Mutations in a minibinder designed against RimM

The target was the ribosome maturation factor RimM.

Target sequence: MSDLICVGSVAGSFGVRGEVRLKSFCAVPEDIEMYSPLTDESGTARYPIVLTRAIKNGFAAHLGGVETKEEADALKGLRLYTQRDRLPSLPDDEFYHTDLIGLEVFDTGGTLLGKVISVQNHGAADLLEIGGAGLKSPVLLPFTQAAVPTVDLEQRRIVADPPEGLF

Starting minibinder: SPILRGRFEDGREFELDVERRRLTGSDPNGELEFDETFSSEAELREFLEDYLDDFFSEEDIEAILRFFRRYAR

Predicted structure:
Amino acid sequence: MSDLICVGSVAGSFGVRGEVRLKSFCAVPEDIEMYSPLTDESGTARYPIVLTRAIKNGFAAHLGGVETKEEADALKGLRLYTQRDRLPSLPDDEFYHTDLIGLEVFDTGGTLLGKVISVQNHGAADLLEIGGAGLKSPVLLPFTQAAVPTVDLEQRRIVADPPEGLF
Amino acid sequence: SPILRGRFEDGREFELDVERRRLTGSDPNGELEFDETFSSEAELREFLEDYLDDFFSEEDIEAILRFFRRYAR
């Protein structure tokens, strides 16, 4: 359990043949396929994945064992995990704040949201101050696994899944 | 109930049923390609854009959305 990290989620079915709409939280969105097979949070259910095409908010993908639209729809909201040691970077436990400043922030569909201007400390969790990229004012993004699934210092980017309405 | 139907030169077809909030499409052999139920124009746009350059062109998407806006209640 503690060795697993969320790298994506199922947004619902794509088409009628059992493909899913897949959000990727990887710094390079296509990299989620390299971590196949993915698991559920418990590590019990295993899902080999194959990306079939890019779509606006992620990918259409085949998940092993999912062959019908009904099966794919039943997985809506499923979070997909891989072993932490397979990832190039880890969330907030392994980063100095100065390493985060200047990173580009992308949403799960690959759209640039802005850059990290500063990191602010608010007790239980840090906040990333995001600016640029047409933002009228800086946005404070919680630095949590839920809102910032990925930090990639090698590629100098962050993947965000922000709370609804934040941007 | 307002229904928009289209047929492409290669035999693909689609149907938007505004009252039922349902979008379906079939391949040239008549086999179902997608069958989506949506709750809003925003969700309809999301589904249409997920099929951009596969099933729908940008022009198709805008025409479908225009029909929905005209007849949705």

All structures and binding effects described here were computed, and none was measured.

The first mutant carried F34→N, in the binder's fourth strand. The starting design had no reliable placement on the target, so F34 had no known partners. The mutant was predicted to bind about as well as the start. N34 only grazed the target's G15 and V16, and the start remained the running best.

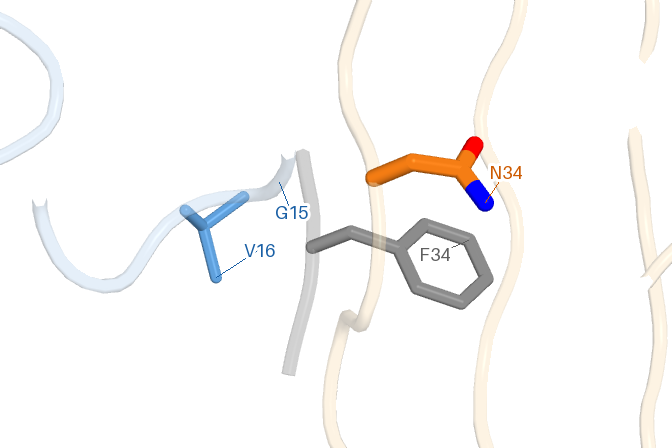
F34→N beside target G15 and V16, with the old side chain in gray, the new one in orange and target residues in blue. These views use one predicted model apiece and draw its polar contacts as dashes; the text counts only contacts that most of the models share.

Next came E33→H in that strand and F47→I in the first helix, again at positions without known contacts. Predicted recognition of the target was better, and this mutant became the running best. It had a defined pose, with H33 brushing target G15 and V16, and I47 brushing target R21. Such light contacts did not explain the gain, and neither mutation could be credited alone.

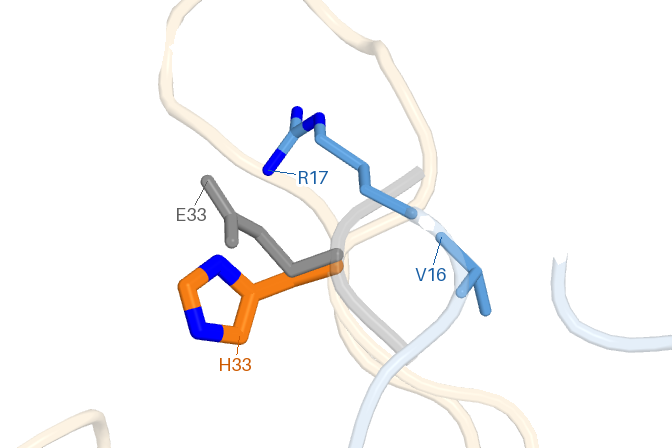
E33→H with target V16 and R17.

E36→K reversed the charge of a fourth-strand residue that formed a salt bridge with target R21. The modelled hold on the target became far looser. No dependable pose remained, plausibly because a lysine was repelled by the nearby arginine.

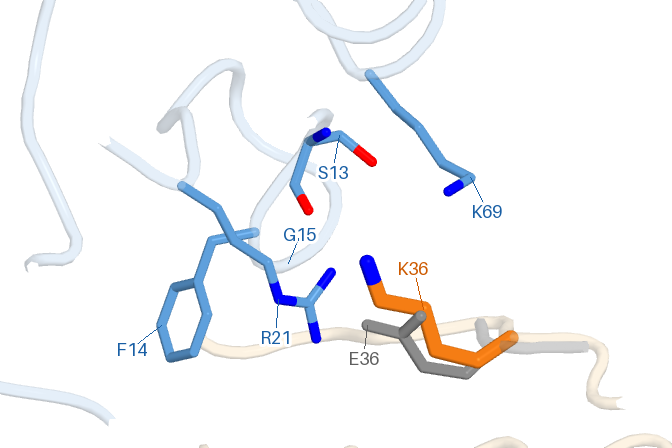
E36→K, overlaid on the earlier pose, with target S13, F14, G15, R21 and K69.

D35→Y and L52→R altered a strand residue and a loop residue that made backbone hydrogen bonds to target K69 and R53, respectively. The model expected binding to fall. The mutant could not be placed with confidence. A bulky ring or a positive charge near R53 might have interfered, but the two effects were inseparable.

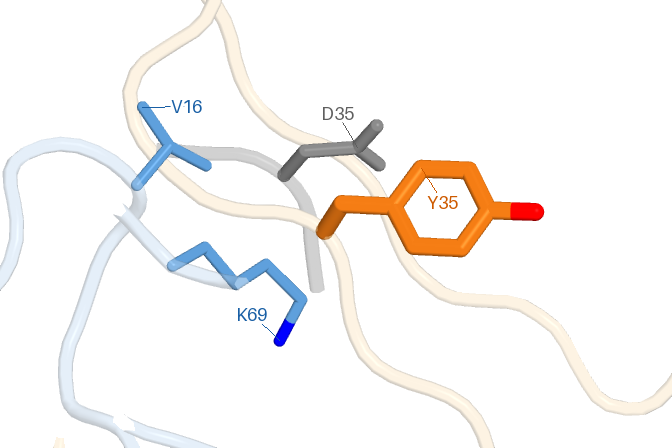
D35→Y with target V16 and K69.

F34→L was paired with E36→P. F34 had lightly touched target G15 and V16, while E36 bridged to target R21. The predicted complex was much less stable and lacked a settled pose. Proline cannot donate a backbone hydrogen bond and may have distorted the strand, although the leucine could also have contributed.

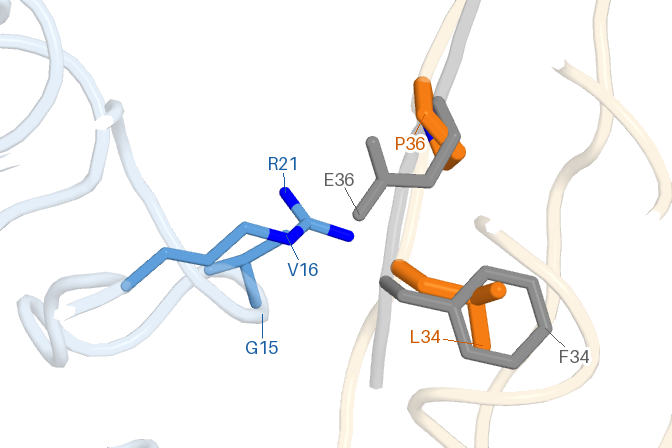
E36→P and F34→L, overlaid on the earlier pose, with target G15, V16 and R21.

D54→G changed a loop residue lying against target R53, and D60→E a second-helix residue with no lasting target contact. This mutant was expected to bind far less avidly than the running best. Its position on the target became uncertain, perhaps because glycine made the loop too flexible.

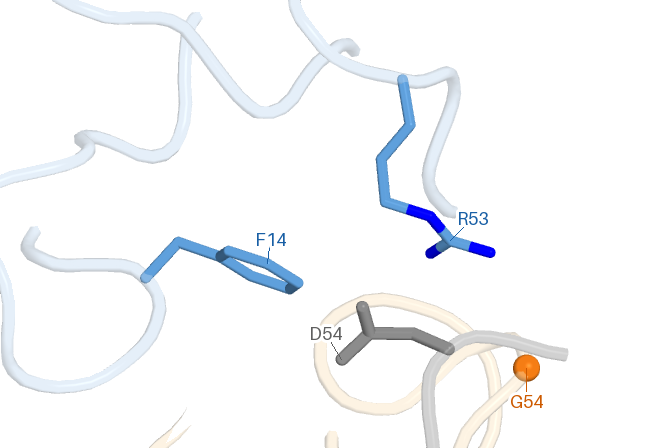
D54→G, overlaid on the earlier pose, with target F14 and R53.

F34→W, made alone, enlarged the ring that skimmed target G15 and V16. Computed recognition was far poorer, and no clear pose emerged. So light a contact hardly explained this, though tryptophan may have been too large for the space around the strand.

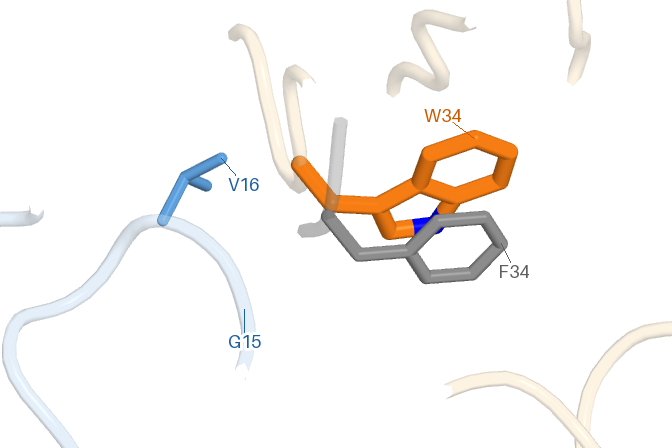
F34→W with target G15 and V16.

D35→E lengthened the residue with the backbone hydrogen bond to target K69, and D54→A trimmed the one resting on target R53. The predicted hold was far looser, with no trustworthy pose. Both mutants that removed the polar group at binder position 54 had now fared badly, suggesting that the loop needed it, but each carried a second mutation.

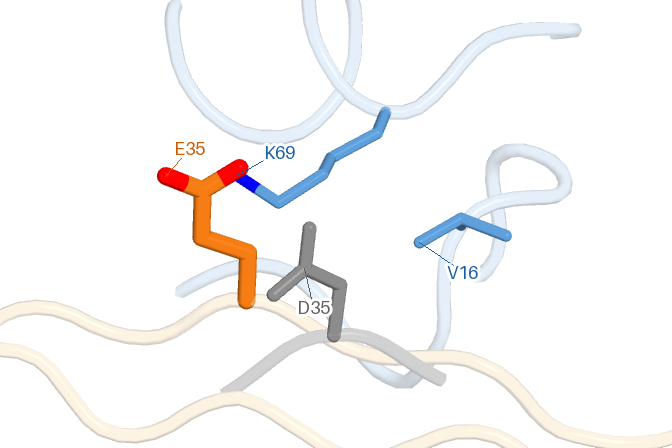
D35→E with target V16 and K69.

D54→N swapped the acid against target R53 for an amide, while R70→E changed a second-helix residue with no persistent target contact. The model expected binding to rise, and both mutations entered the running best. N54 just reached target F14 and R53, and E70 still had no steady partner. Asparagine may have preserved the loop's shape, and E70 may have suited the largely basic site from a distance, but the contacts settled neither idea.

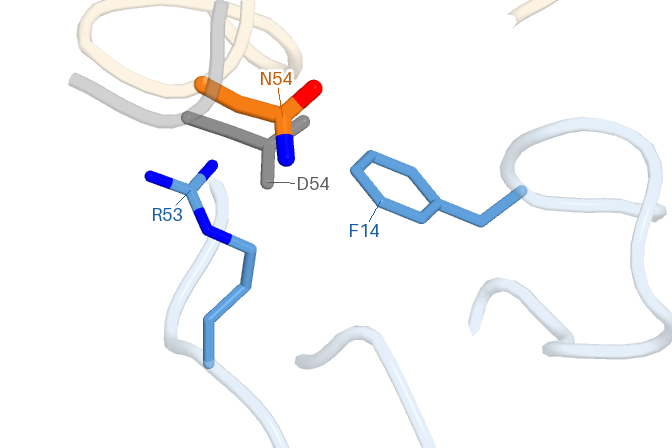
D54→N with target F14 and R53.

H33→E restored the original residue where the binder's backbone now hydrogen-bonded to that of target V16. It came with A42→E, at a first-helix position without steady contacts. The modelled complex was less stable. E33 kept the backbone bond and even gained a salt bridge to target R17, while E42 found no partner. However, binder E46 now sat close to target E164, and repulsion between these acids may have contributed.

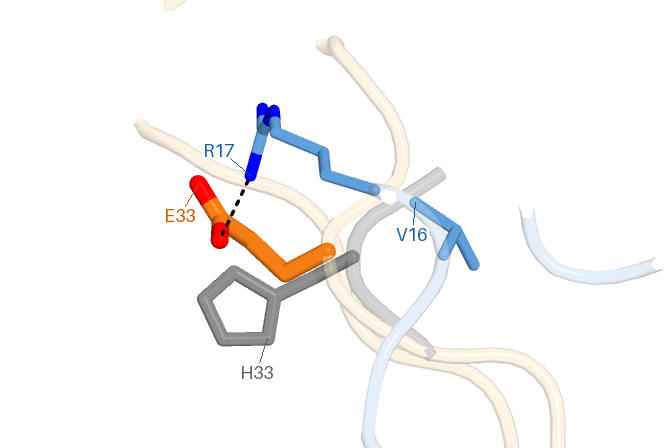
H33→E with target V16 and R17.

F34→R replaced the ring grazing target G15 and V16. Alongside it, D50→Y replaced a first-helix residue that formed a salt bridge with target R21 and leaned on target I55. The mutant was predicted to bind far less avidly, and it had no reliable pose. Adding a positive charge while removing a negative one probably suited this basic surface poorly.

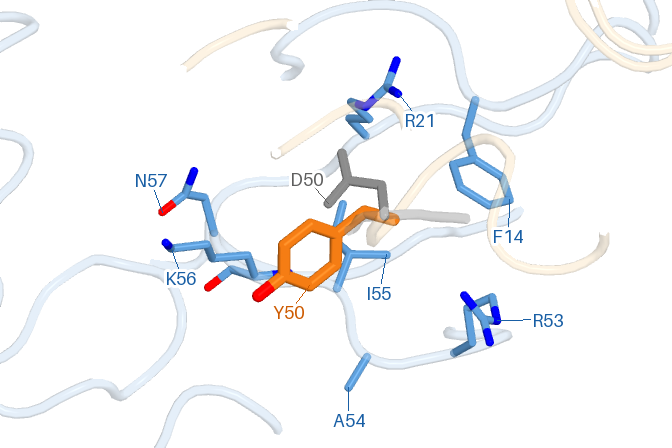
D50→Y, overlaid on the earlier pose, with target F14, R21, R53, A54, I55, K56 and N57.

D27→Y changed a loop residue salt-bridged to target R17. Its companion, Y51→N, shrank a first-helix residue that packed against target F14 and G15 and hydrogen-bonded to the G15 backbone. Predicted recognition was far poorer, and the pose became indeterminate. Asparagine was probably too short to do the tyrosine's work, though D27→Y might have shared the blame.

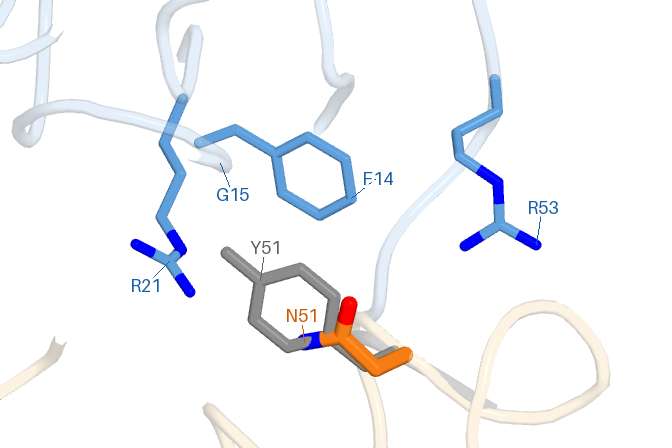
Y51→N, overlaid on the earlier pose, with target F14, G15, R21 and R53.

D27→Y was then combined with D35→E, altering the residues that met target R17 and K69. The computed hold was looser. A pose survived, in which E35 kept the backbone bond and binder D50 gained packing against target R21, but Y27 only brushed R17. The lost salt bridge may have mattered, as may the longer side chain at 35. This milder decline suggested that Y51→N had added to the preceding mutant's loss.

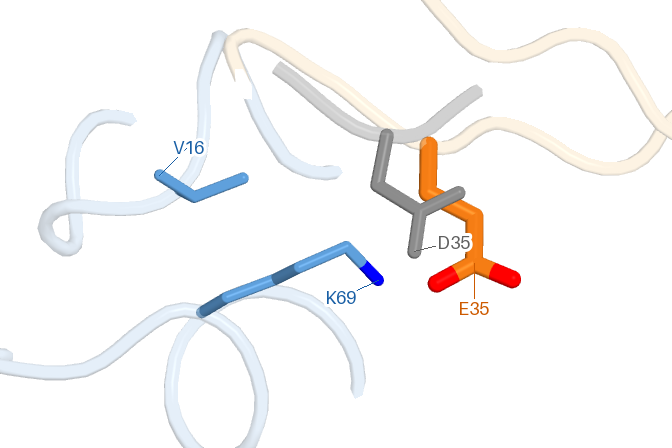
D35→E with target V16 and K69.

I47→Q changed a residue in faint contact with target R21, and D50→Y again replaced the acid that met target R21 and I55. The model expected binding to hold about level, so the running best stayed unchanged. Q47 made no steady contact, while Y50 packed against R21 and hydrogen-bonded to it, apparently compensating for the salt bridge. Elsewhere, binder E36 switched from target R21 to K69, binder E46 pressed against the like-charged target E164, and binder L52 lost its bond to target R53. Since Y50 was tolerated here, F34→R became the likelier culprit in their earlier pairing.

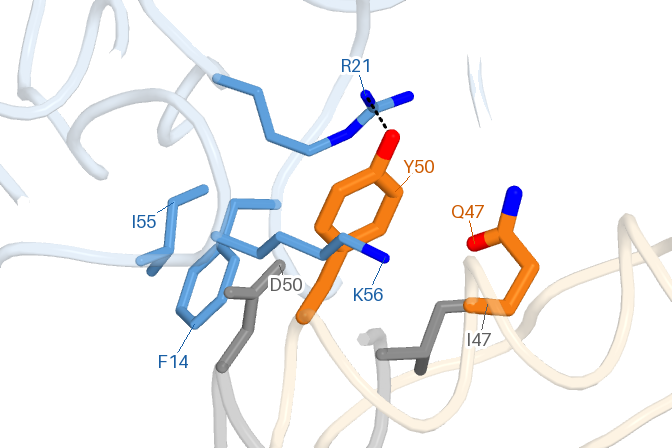
D50→Y and I47→Q with target F14, R21, I55 and K56.

E36→S put a small, neutral side chain in place of the glutamate bridging to target R21. The predicted complex was far more stable, and this mutant became the running best. S36 itself merely grazed target S13. However, binder D35 now packed against target K69, binder A42 against target E164, and binder E43 formed a salt bridge with target K76. The links from binder D27 to target R17 and from binder L52 to target R53 disappeared. Serine may have let the binder settle into a better fit, which neither a long, positive lysine nor a strand-disrupting proline would allow.

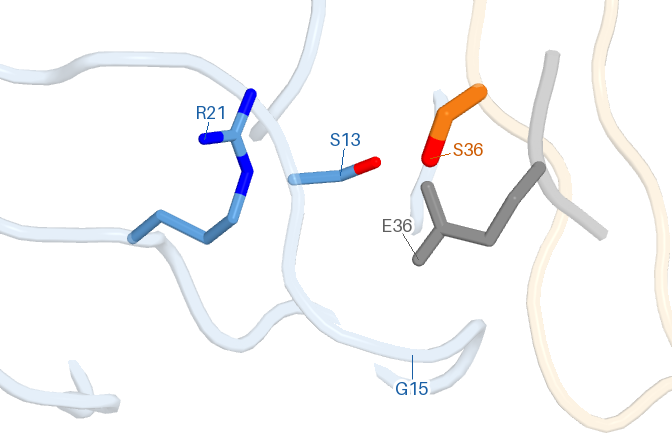
E36→S with target S13, G15 and R21.

Y51→W enlarged the residue that lay against target F14 and hydrogen-bonded to the backbone of target G15. The mutant was expected to bind far less avidly, and no convincing pose remained. Tryptophan is aromatic too, but it is wider and has no hydroxyl. Together with the asparagine result, this suggested a need for tyrosine's particular shape and reach.

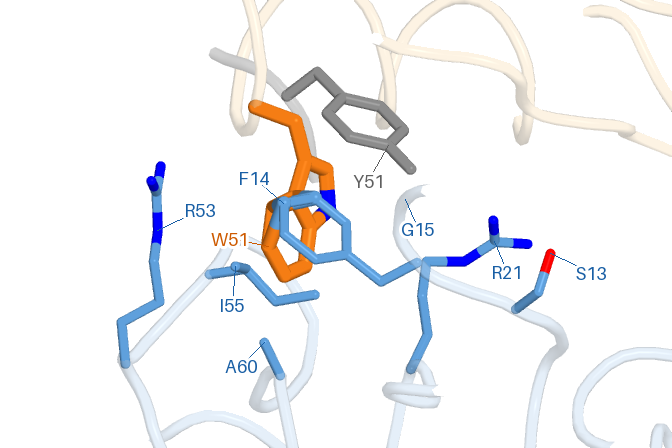
Y51→W with target S13, F14, G15, R21, R53, I55 and A60.

E46→K reversed a first-helix charge that formed a salt bridge with target K23, in a residue that also made a backbone hydrogen bond to target N57. Modelled recognition was far poorer, and the binder lost its defined placement. An attraction to K23 had probably become a repulsion.

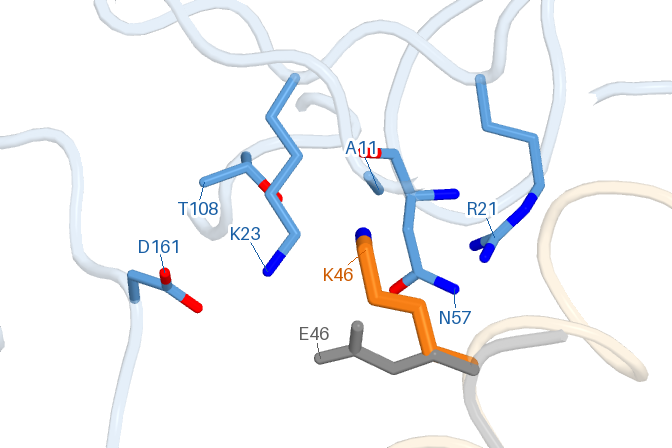
E46→K, overlaid on the earlier pose, with target A11, R21, K23, N57, T108 and D161.

The best design overall was the E36→S mutant, which also carried E33→H, F47→I, D54→N and R70→E. It had a confidently modelled interface and was predicted to bind far better than the start.

Final minibinder: SPILRGRFEDGREFELDVERRRLTGSDPNGELHFDSTFSSEAELREILEDYLDNFFSEEDIEAILRFFREYAR

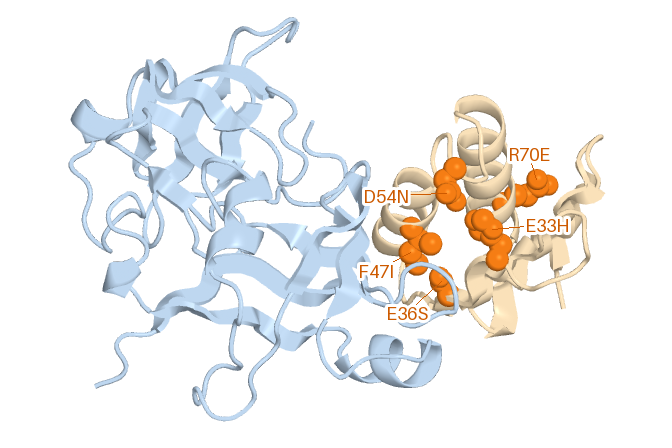
The final complex, with the target in pale blue, the binder in pale orange and side chains that differ from the start as orange spheres.

The predictions favored a binder whose first helix offered acids to the target's basic residues: E43 to K76, E46 to K23 and D50 to R21, though tyrosine at 50 was tolerated alongside Q47. Binder E49 and D50 also gripped the target loop from I55 to N57, and Y51 supplied an aromatic ring and a hydrogen bond for target F14 and G15. Outside the helix, binder E31 paired with target R17, L32 packed on target V16, and D35 met target K69.

The predictions also favored a small, neutral residue at binder position 36, even at the cost of a salt bridge. Evidence for a short polar residue at 54, and for keeping acids away from target E164, was weaker because it came from paired mutations. The clearest things to avoid were lysine at binder positions 36 and 46, and tryptophan at 34 and 51.